Computed effects of mutations in a 90-residue minibinder against a bacterial mannitol phosphotransferase IIA component

The target is the mannitol-specific phosphotransferase enzyme IIA component from Bacillota.

Target sequence: MAFFRKKKQKEDPKNRILDVKNIRTGCRAADSDEAIMSVGHMLLDAGYIDEGYIQGMLNRDHSLTTYIGNDIAIPHGEYEVKDCVKQTGLAIQIYPEGIPWASGRVRVVIGIAATTDEHVTILQNIAEKLGDMDVVEQVVQGSPEFIHSVMTGDAA

Starting binder sequence: DDEDEDEDDEEEEAAEELMMEFYMPYMIFLFMASTISKGSEDAREKAEKMKDEMVEFIENELKKHFPNNKVLKEEFEEFKEEMRELVENL

This is the structural model for those sequences.
């Protein structure tokens, strides 16, 4: 059977991986490395990672860009730093003026601290919620509370 | 040889863990392909380049972490063929 082991548990219904206090708007950065360090420090301050994860986020973006289109980047640590993750969690930073990043521009930076078995679910949610550029525009102009509700699905 | 199911389970668990890391670049590729594949010939060329970069990244990670794992190697060869067909049909 190809299933992952079924997690038999009362799934906590809240959105414990994204806390509204870890959503920051009005950010500025000169380039992708600066933005990755900034969102990485949010993850560190939230207690989600050890500091070594931040260099792993830079390394990962340098080996294959974490810019995914639609003005979005999803910096996360390379495989070698997976043990630096203390708790699964996200941090979001909004860059209204945009940041040059790989072949495009990024206005939404989503820093991801996650164990391997949660990456897929996080990515699927991001793709589902932000696949529509109209939604991305609303997120860029939104408050942290609005952004939180978009990403958690509570307001949709 | 079959030192015990415990040893095989540990290697298989580590391999599954690495395979889940590949969902990240795979999903990135799919997302980017969906935003630039609009039926132009330029879009197909860009998608082909993105596929090649993703495939190379995954291949390098497999060689680095599990160079002797035949199951992963076979799954990766199947994955490469699937990606080739996906881009060809864009």
């Amino acid at each position: 059977m190809a299933f992952f082991r079924k997690k038999k548990q009362k799934e906590d219904p809240k959105n414990r991986i994204l806390d509204v206090k870890n959503i920051r708007t009005g950010c500025r950065a000169a380039d992708s490395d600066e933005a990755i360090m900034s969102v990485g420090h949010m993850l560190l301050d939230a207690g989600y990672i050890d500091e070594g994860y931040i260099q792993g986020m830079l390394n990962r973006d340098h080996s294959l860009t974490t810019y995914i289109g639609n003005d979005i980047a999803i910096p996360h640590g390379e495989y070698e730093v997976k043990d630096c993750v203390k708790q699964t969690g996200l941090a979001i930073q909004i860059y209204p003026e945009g940041i040059p990043w790989a072949s495009g521009r990024v206005r939404v930076v989503i820093g991801i601290a996650a164990t391997t078995d949660e990456h897929v679910t996080i990515l699927q949610n991001i793709a589902e919620k932000l696949g529509d550029m109209d939604v991305v525009e609303q997120v860029v102009q939104g408050s942290p509370e609005f952004i939180h509700s978009v990403m958690t699905g509570d307001a949709a | 040889d079959d030192e015990d199911e415990d040893e095989d389970d540990e290697e298989e668990e580590a391999a599954e863990e690495l395979m889940m890391e590949f969902y990240m670049p795979y999903m990135i590729f799919l997302f980017m392909a969906s935003t630039i594949s609009k039926g132009s010939e330029d879009a197909r060329e860009k998608a082909e380049k993105m596929k090649d970069e993703m495939v190379e990244f995954i291949e390098n990670e497999l060689k680095k972490h599990f160079p002797n794992n035949k199951v992963l190697k076979e799954e990766f060869e199947e994955f490469k063929e699937e990606m080739r067909e996906l881009v060809e049909n864009l």

Every structure and every effect described here is computed; none of it rests on a binding measurement.

The first variant carries M27V and E48Q and is compared with the starting design, which serves as the baseline. The result is a predicted loss. M27, in binder helix 1, rests against target L123, and V27 still does. Residue 48, in helix 2, has no lasting contact with the target before or after. Valine is smaller than methionine and may fill the space beside L123 less well, but the paired mutation leaves this open. The baseline is unchanged.

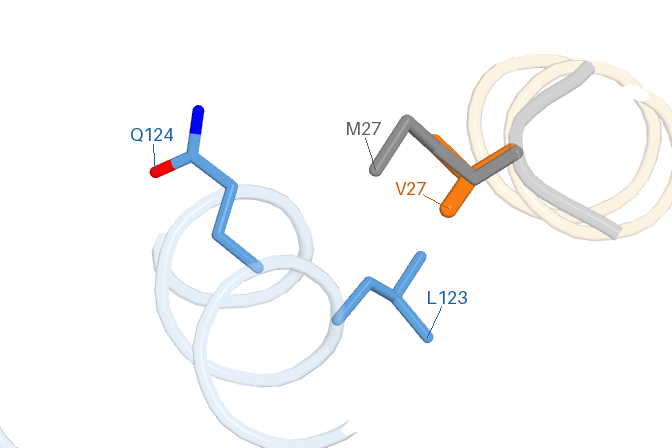
Close-up of M27V, with the old side chain in gray, the new one in orange, and target residues L123 and Q124 in blue. Dashes in these pictures mark polar contacts in a single prediction; only those that persist from model to model count as bonds in the text.

The next variant combines E17A, M54I, F57M and K64M, and it shows a large predicted loss. In the baseline, E17 (helix 1) forms a salt bridge with target K82, and K64 (helix 2) forms one with target E80. F57 lies against R60, S63 and L64 of the target, while M54 only grazes L64. The variant's binding pose is not predicted reliably, so its new contacts cannot be read. Removing both charged partners at once may be costly, though the four mutations are not separated. The baseline stands.

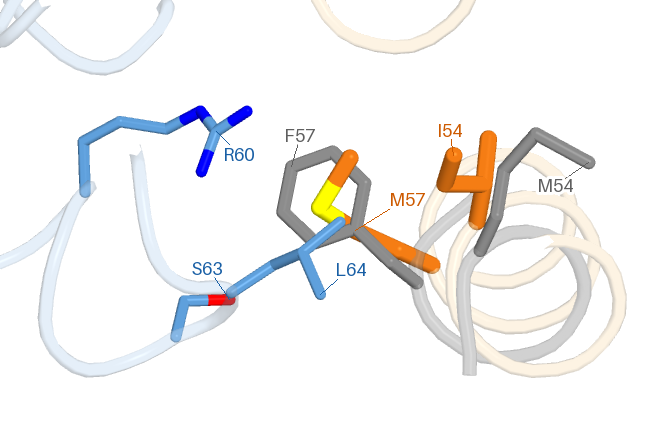
Close-up of F57M and M54I, with target residues R60, S63 and L64.

E21R, M24F, F57Y and F66I come together in the following variant, again with a large predicted loss. Baseline E21 touches target Y79 and T116, and M24 sits among H76, H119 and L123. F57 covers R60, S63 and L64, whereas F66, in a binder loop, has no lasting contact. No trustworthy pose emerges for the variant. One possible factor is the charge reversal at position 21, but nothing here isolates it. The baseline is kept.

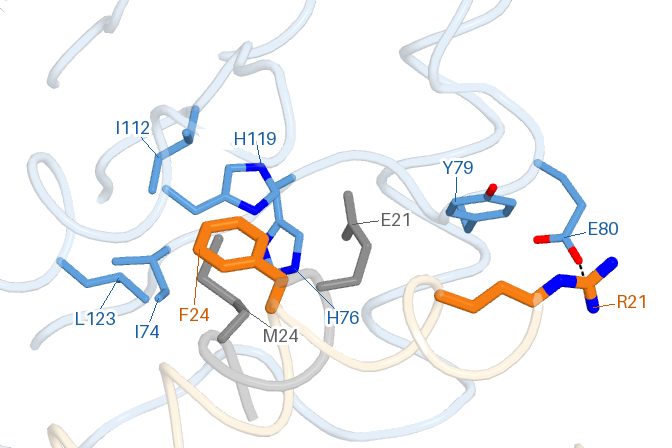
Close-up of M24F and E21R, with target residues including I74, H76, Y79, E80, H119 and L123.

A14L and M24H are tested next, both in helix 1, and the outcome is a predicted loss. H24 keeps M24's contacts with H76, H119 and L123 and adds hydrogen bonds to both histidines. L14 loses the faint touch that A14 has on Y79. Elsewhere, Y23 reaches target F3, F66 reaches Y79, and E82 hydrogen-bonds to the backbone of M1, but M20 leaves D117, I28 leaves I74 and M32 leaves I68. Polar histidine may suit the greasy L123 less well than methionine does. The baseline does not change.

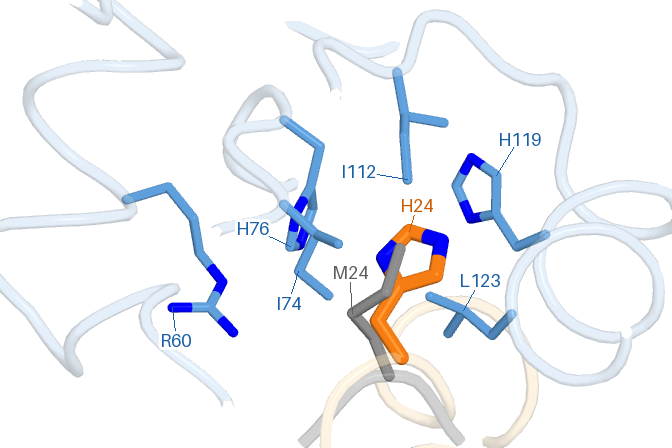
Close-up of M24H, with target residues including H76, H119 and L123.

With L18S, E21V, M32V and E61A, the variant shows a predicted loss. L18 and E21 both give up their contact with Y79, and E21 also leaves T116. V32 holds on to I68 but not Y67. E61A removes a negative charge lying near target E80, a change that might help by itself. Although E17 is not mutated, its salt bridge with K82 disappears; M20 also leaves D117, while F66 gains Y79. The smaller side chains at 18 and 32 probably cover less of the target. The baseline remains in place.

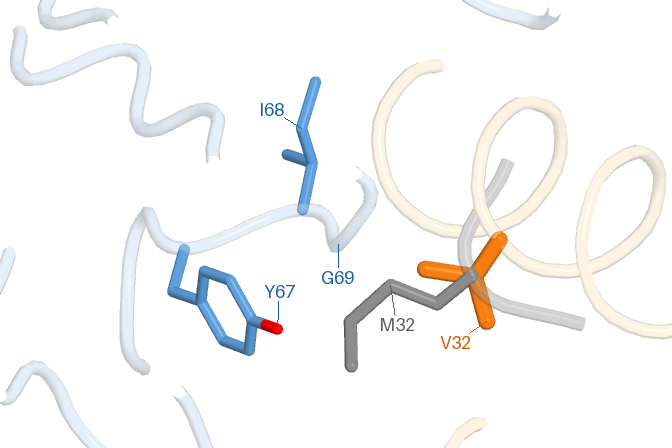
Close-up of M32V, with target residues Y67, I68 and G69.

L18I and M24L form the next variant, and a predicted loss follows. I18 no longer holds Y79, and L24 keeps H119 and L123 but drops H76. The whole pose shifts: I28 picks up L123, while E17 loses its salt bridge with K82, Y23 loses V120 and F31 loses I68. Both mutations swap one greasy residue for another, so shape may matter here more than polarity. The baseline carries on as before.

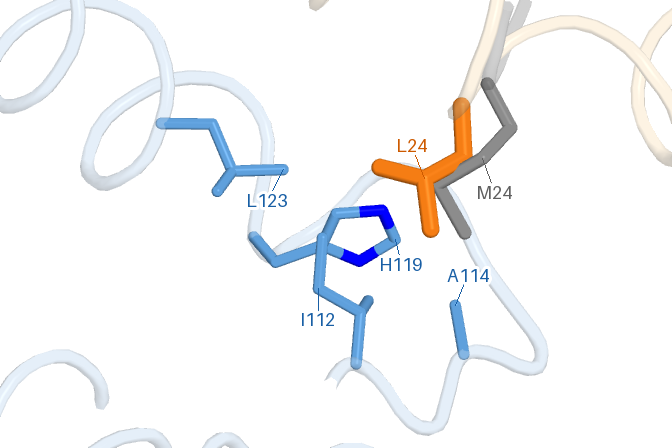
Close-up of M24L, with the old binder laid onto the new pose and target residues I112, A114, H119 and L123.

M24L returns, now paired with E21R, and the predicted loss is large. The baseline contacts at stake are those of E21 with Y79 and T116, and those of M24 with H76, H119 and L123. The variant's pose is too uncertain to show what replaces them. Arginine puts a positive charge in the region of target K82, which may be unfavorable. The baseline is retained.

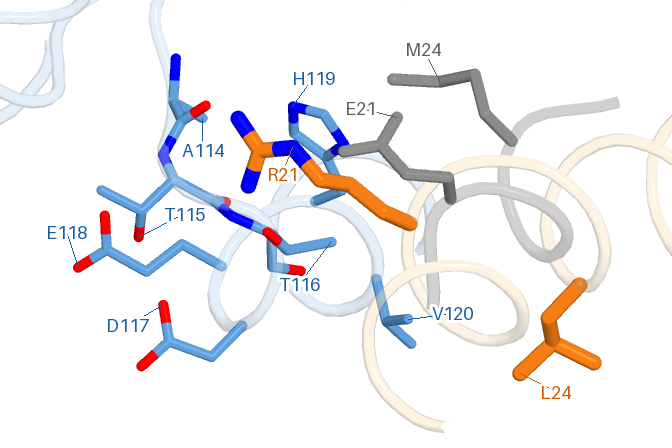
Close-up of M24L and E21R, with the variant laid onto the earlier design's pose and target residues A114 to V120.

The variant with M32K and M83Q gives a predicted loss. K32, near the end of helix 1, still touches I68 and replaces M32's contact with Y67 by a hydrogen bond to that residue's backbone. Position 83, in helix 3, has no lasting contact with the target in either design. These contacts do not explain the loss. The baseline stays the same.

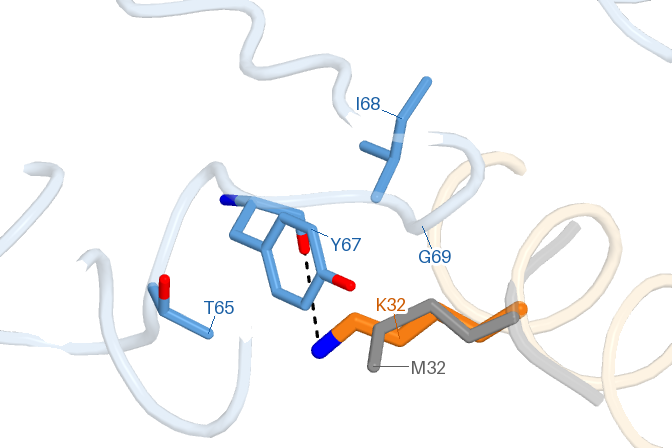
Close-up of M32K, with target residues T65, Y67, I68 and G69.

M24L and H65R together bring a large predicted loss. H65, in helix 2, touches Y79 and E80 and hydrogen-bonds to E80, while M24 contacts H76, H119 and L123. The variant has no dependable pose. Arginine's charge should suit E80, so charge at position 65 does not account for the result, and the cause stays unclear. The baseline holds.

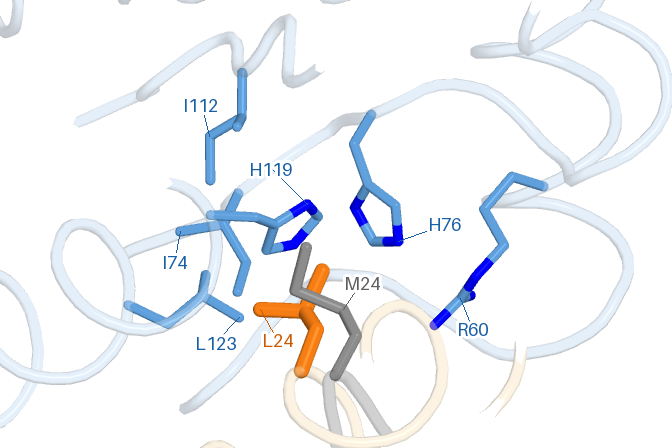
Close-up of M24L, with target residues including H76, H119 and L123.

Next come E17Q, M20E, Y23H and E53R, with a predicted loss. Q17 makes no lasting contact, so the salt bridge with K82 is gone. E20 hydrogen-bonds to T116 and stays against it but leaves D117. H23 keeps Y23's contact with V120, and R53 touches L64 as lightly as E53 does. The losses at 17 and 20 fit a simple charge argument: K82 loses its partner, and a new negative charge arrives near D117. The baseline is not replaced.

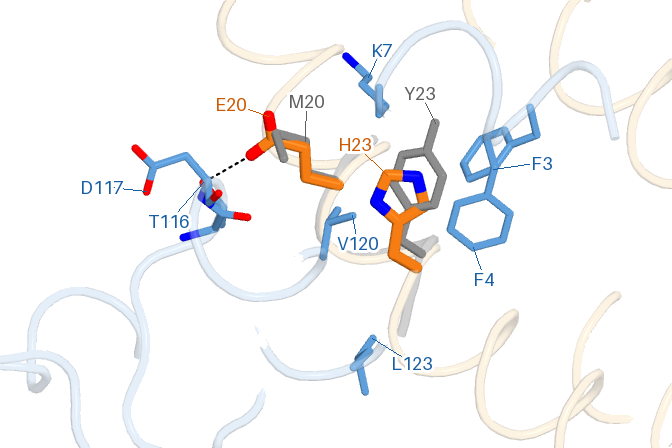
Close-up of Y23H and M20E, with target residues including F3, T116, D117, V120 and L123.

E11K and M24R, both in helix 1, also produce a predicted loss. Residue 11 has no lasting contact with the target in either form. R24 gives up H76 and L123 and only brushes H119. The pose shifts, and with it go E17's salt bridge with K82, M20's contact with D117 and Y23's contact with V120. A charged side chain is probably a poor match for L123. The baseline persists.

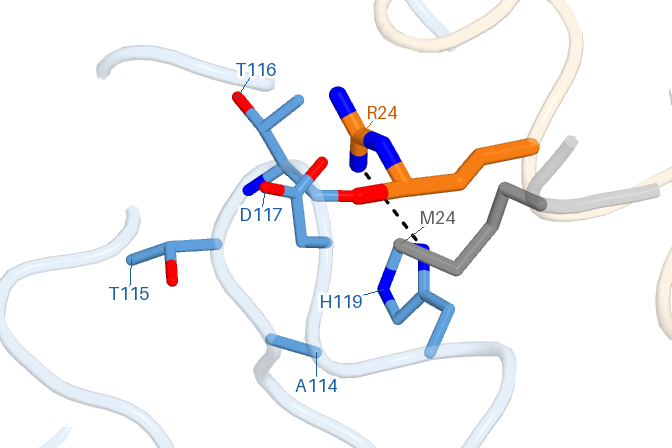
Close-up of M24R, with the old binder laid onto the new pose and target residues A114 to D117 and H119.

M32K is tried again, this time with T35Q, and the variant shows a predicted gain. K32 stays on I68 but leaves Y67. Q35, also in helix 1, lies against G69, where T35 has only a faint touch on N70. Glutamine's greater length may help it reach this loop. Since M32K with M83Q gives a loss, the partner mutation matters, but whether T35Q helps or M83Q harms is not settled. This variant becomes the new baseline, carrying K32 and Q35.

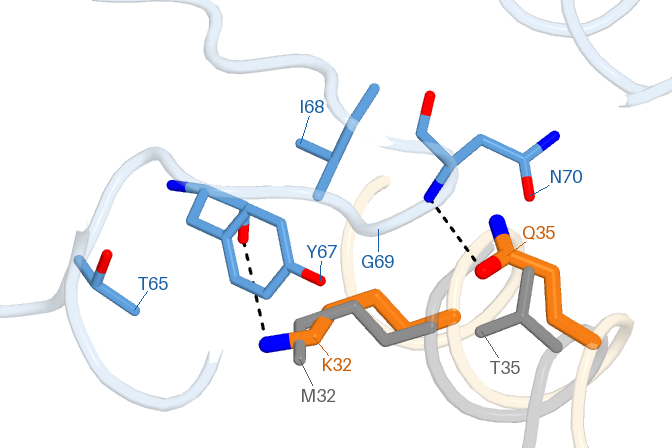
Close-up of M32K and T35Q, with target residues T65, Y67, I68, G69 and N70.

On the new baseline, E21Q, F31T, Q35N and F57E are combined, and a large predicted loss results. Here E21 touches Y79, F31 fills a space between I68, N70, A127 and G131, Q35 meets G69, and F57 covers R60, S63 and L64. No reliable pose is found for the variant. Two aromatic side chains are replaced by polar ones, which likely removes greasy contact. The baseline keeps K32 and Q35.

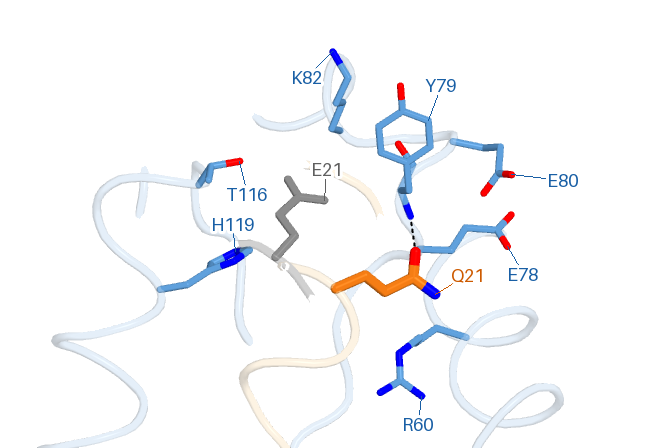
Close-up of E21Q, with target residues including Y79, E80, K82, T116 and H119.

M24H, I28V, F31G and E53M make up the next variant, another large predicted loss. M24 sits on H76, H119 and L123, I28 on I68 and I74, and F31 on I68, N70, A127 and G131; E53 only grazes L64. The new pose cannot be trusted. Glycine has no side chain to fill the place of F31, a plausible contributor among four mutations. The baseline is again unchanged.

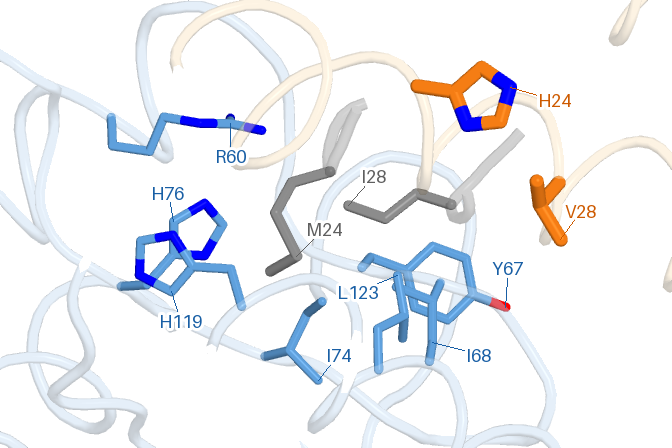
Close-up of I28V and M24H, with the variant laid onto the earlier design's pose and target residues including I68, I74, H76, H119 and L123.

The variant with E17F, M20I, F57Y and L86I shows a predicted gain. The pose shifts. F17 exchanges E17's contacts with K82 and T116 for Y79, while the neighboring E16 takes over the salt bridge with K82. I20 moves from T116 and D117 to E78, Y79 and H119, and E13 gains a hydrogen bond from its own backbone to Y79. Y57 keeps all of F57's contacts, and residue 86, in helix 3, has none before or after. An aromatic F17 suits Y79, and K82 still has a negative partner. The four mutations share the credit, and this variant becomes the baseline.

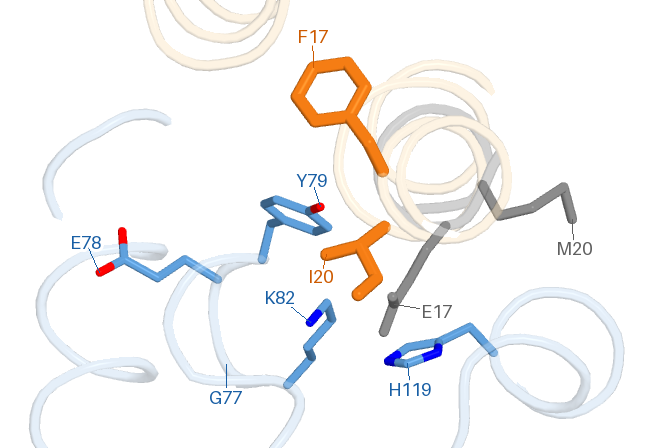
Close-up of M20I and E17F, with the old binder laid onto the new pose and target residues G77, E78, Y79, K82 and H119.

This last variant is the best design overall, with a large predicted gain over the starting one.

Final binder sequence: DDEDEDEDDEEEEAAEFLMIEFYMPYMIFLFKASQISKGSEDAREKAEKMKDEMVEYIENELKKHFPNNKVLKEEFEEFKEEMREIVENL

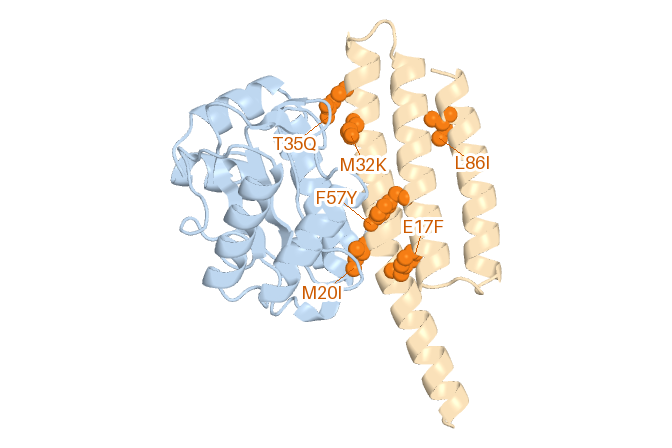
The whole final complex, with the target in pale blue, the binder in pale orange, and the side chains that differ from the start as orange spheres.

What this target wants, as far as the predictions go, is a binder whose helix 1 carries most of the interface and whose helix 2 supports it. At the center, the predictions favor methionine at position 24, facing H76, H119 and L123. Phenylalanine, histidine, leucine and arginine all appear there in losing variants, though never alone. M27 and I28 extend the greasy surface towards L123, I68 and I74. Phenylalanine at 31 fits among I68, N70, A127 and G131, and both variants that replace it with something small lose heavily, in company with other mutations.

Charge matters at the edges. Target K82 favors a negative partner, which can come from position 17 or, once the pose shifts, from position 16 with an aromatic residue at 17. Target E80 pairs with K64. Glutamate at 21 is worth keeping, since arginine, valine and glutamine there all occur in losing variants. Near the loop at Y67 to G69, lysine at 32 and glutamine at 35 do well together, but lysine's own effect is unresolved.

At position 57, an aromatic side chain suits R60, S63 and L64. Tyrosine occurs in one losing and one winning variant, so it is tolerated rather than proven better than phenylalanine. The predictions advise against removing the partners of K82 and E80 together, putting positive charge at 21, or trimming the large side chain at 31.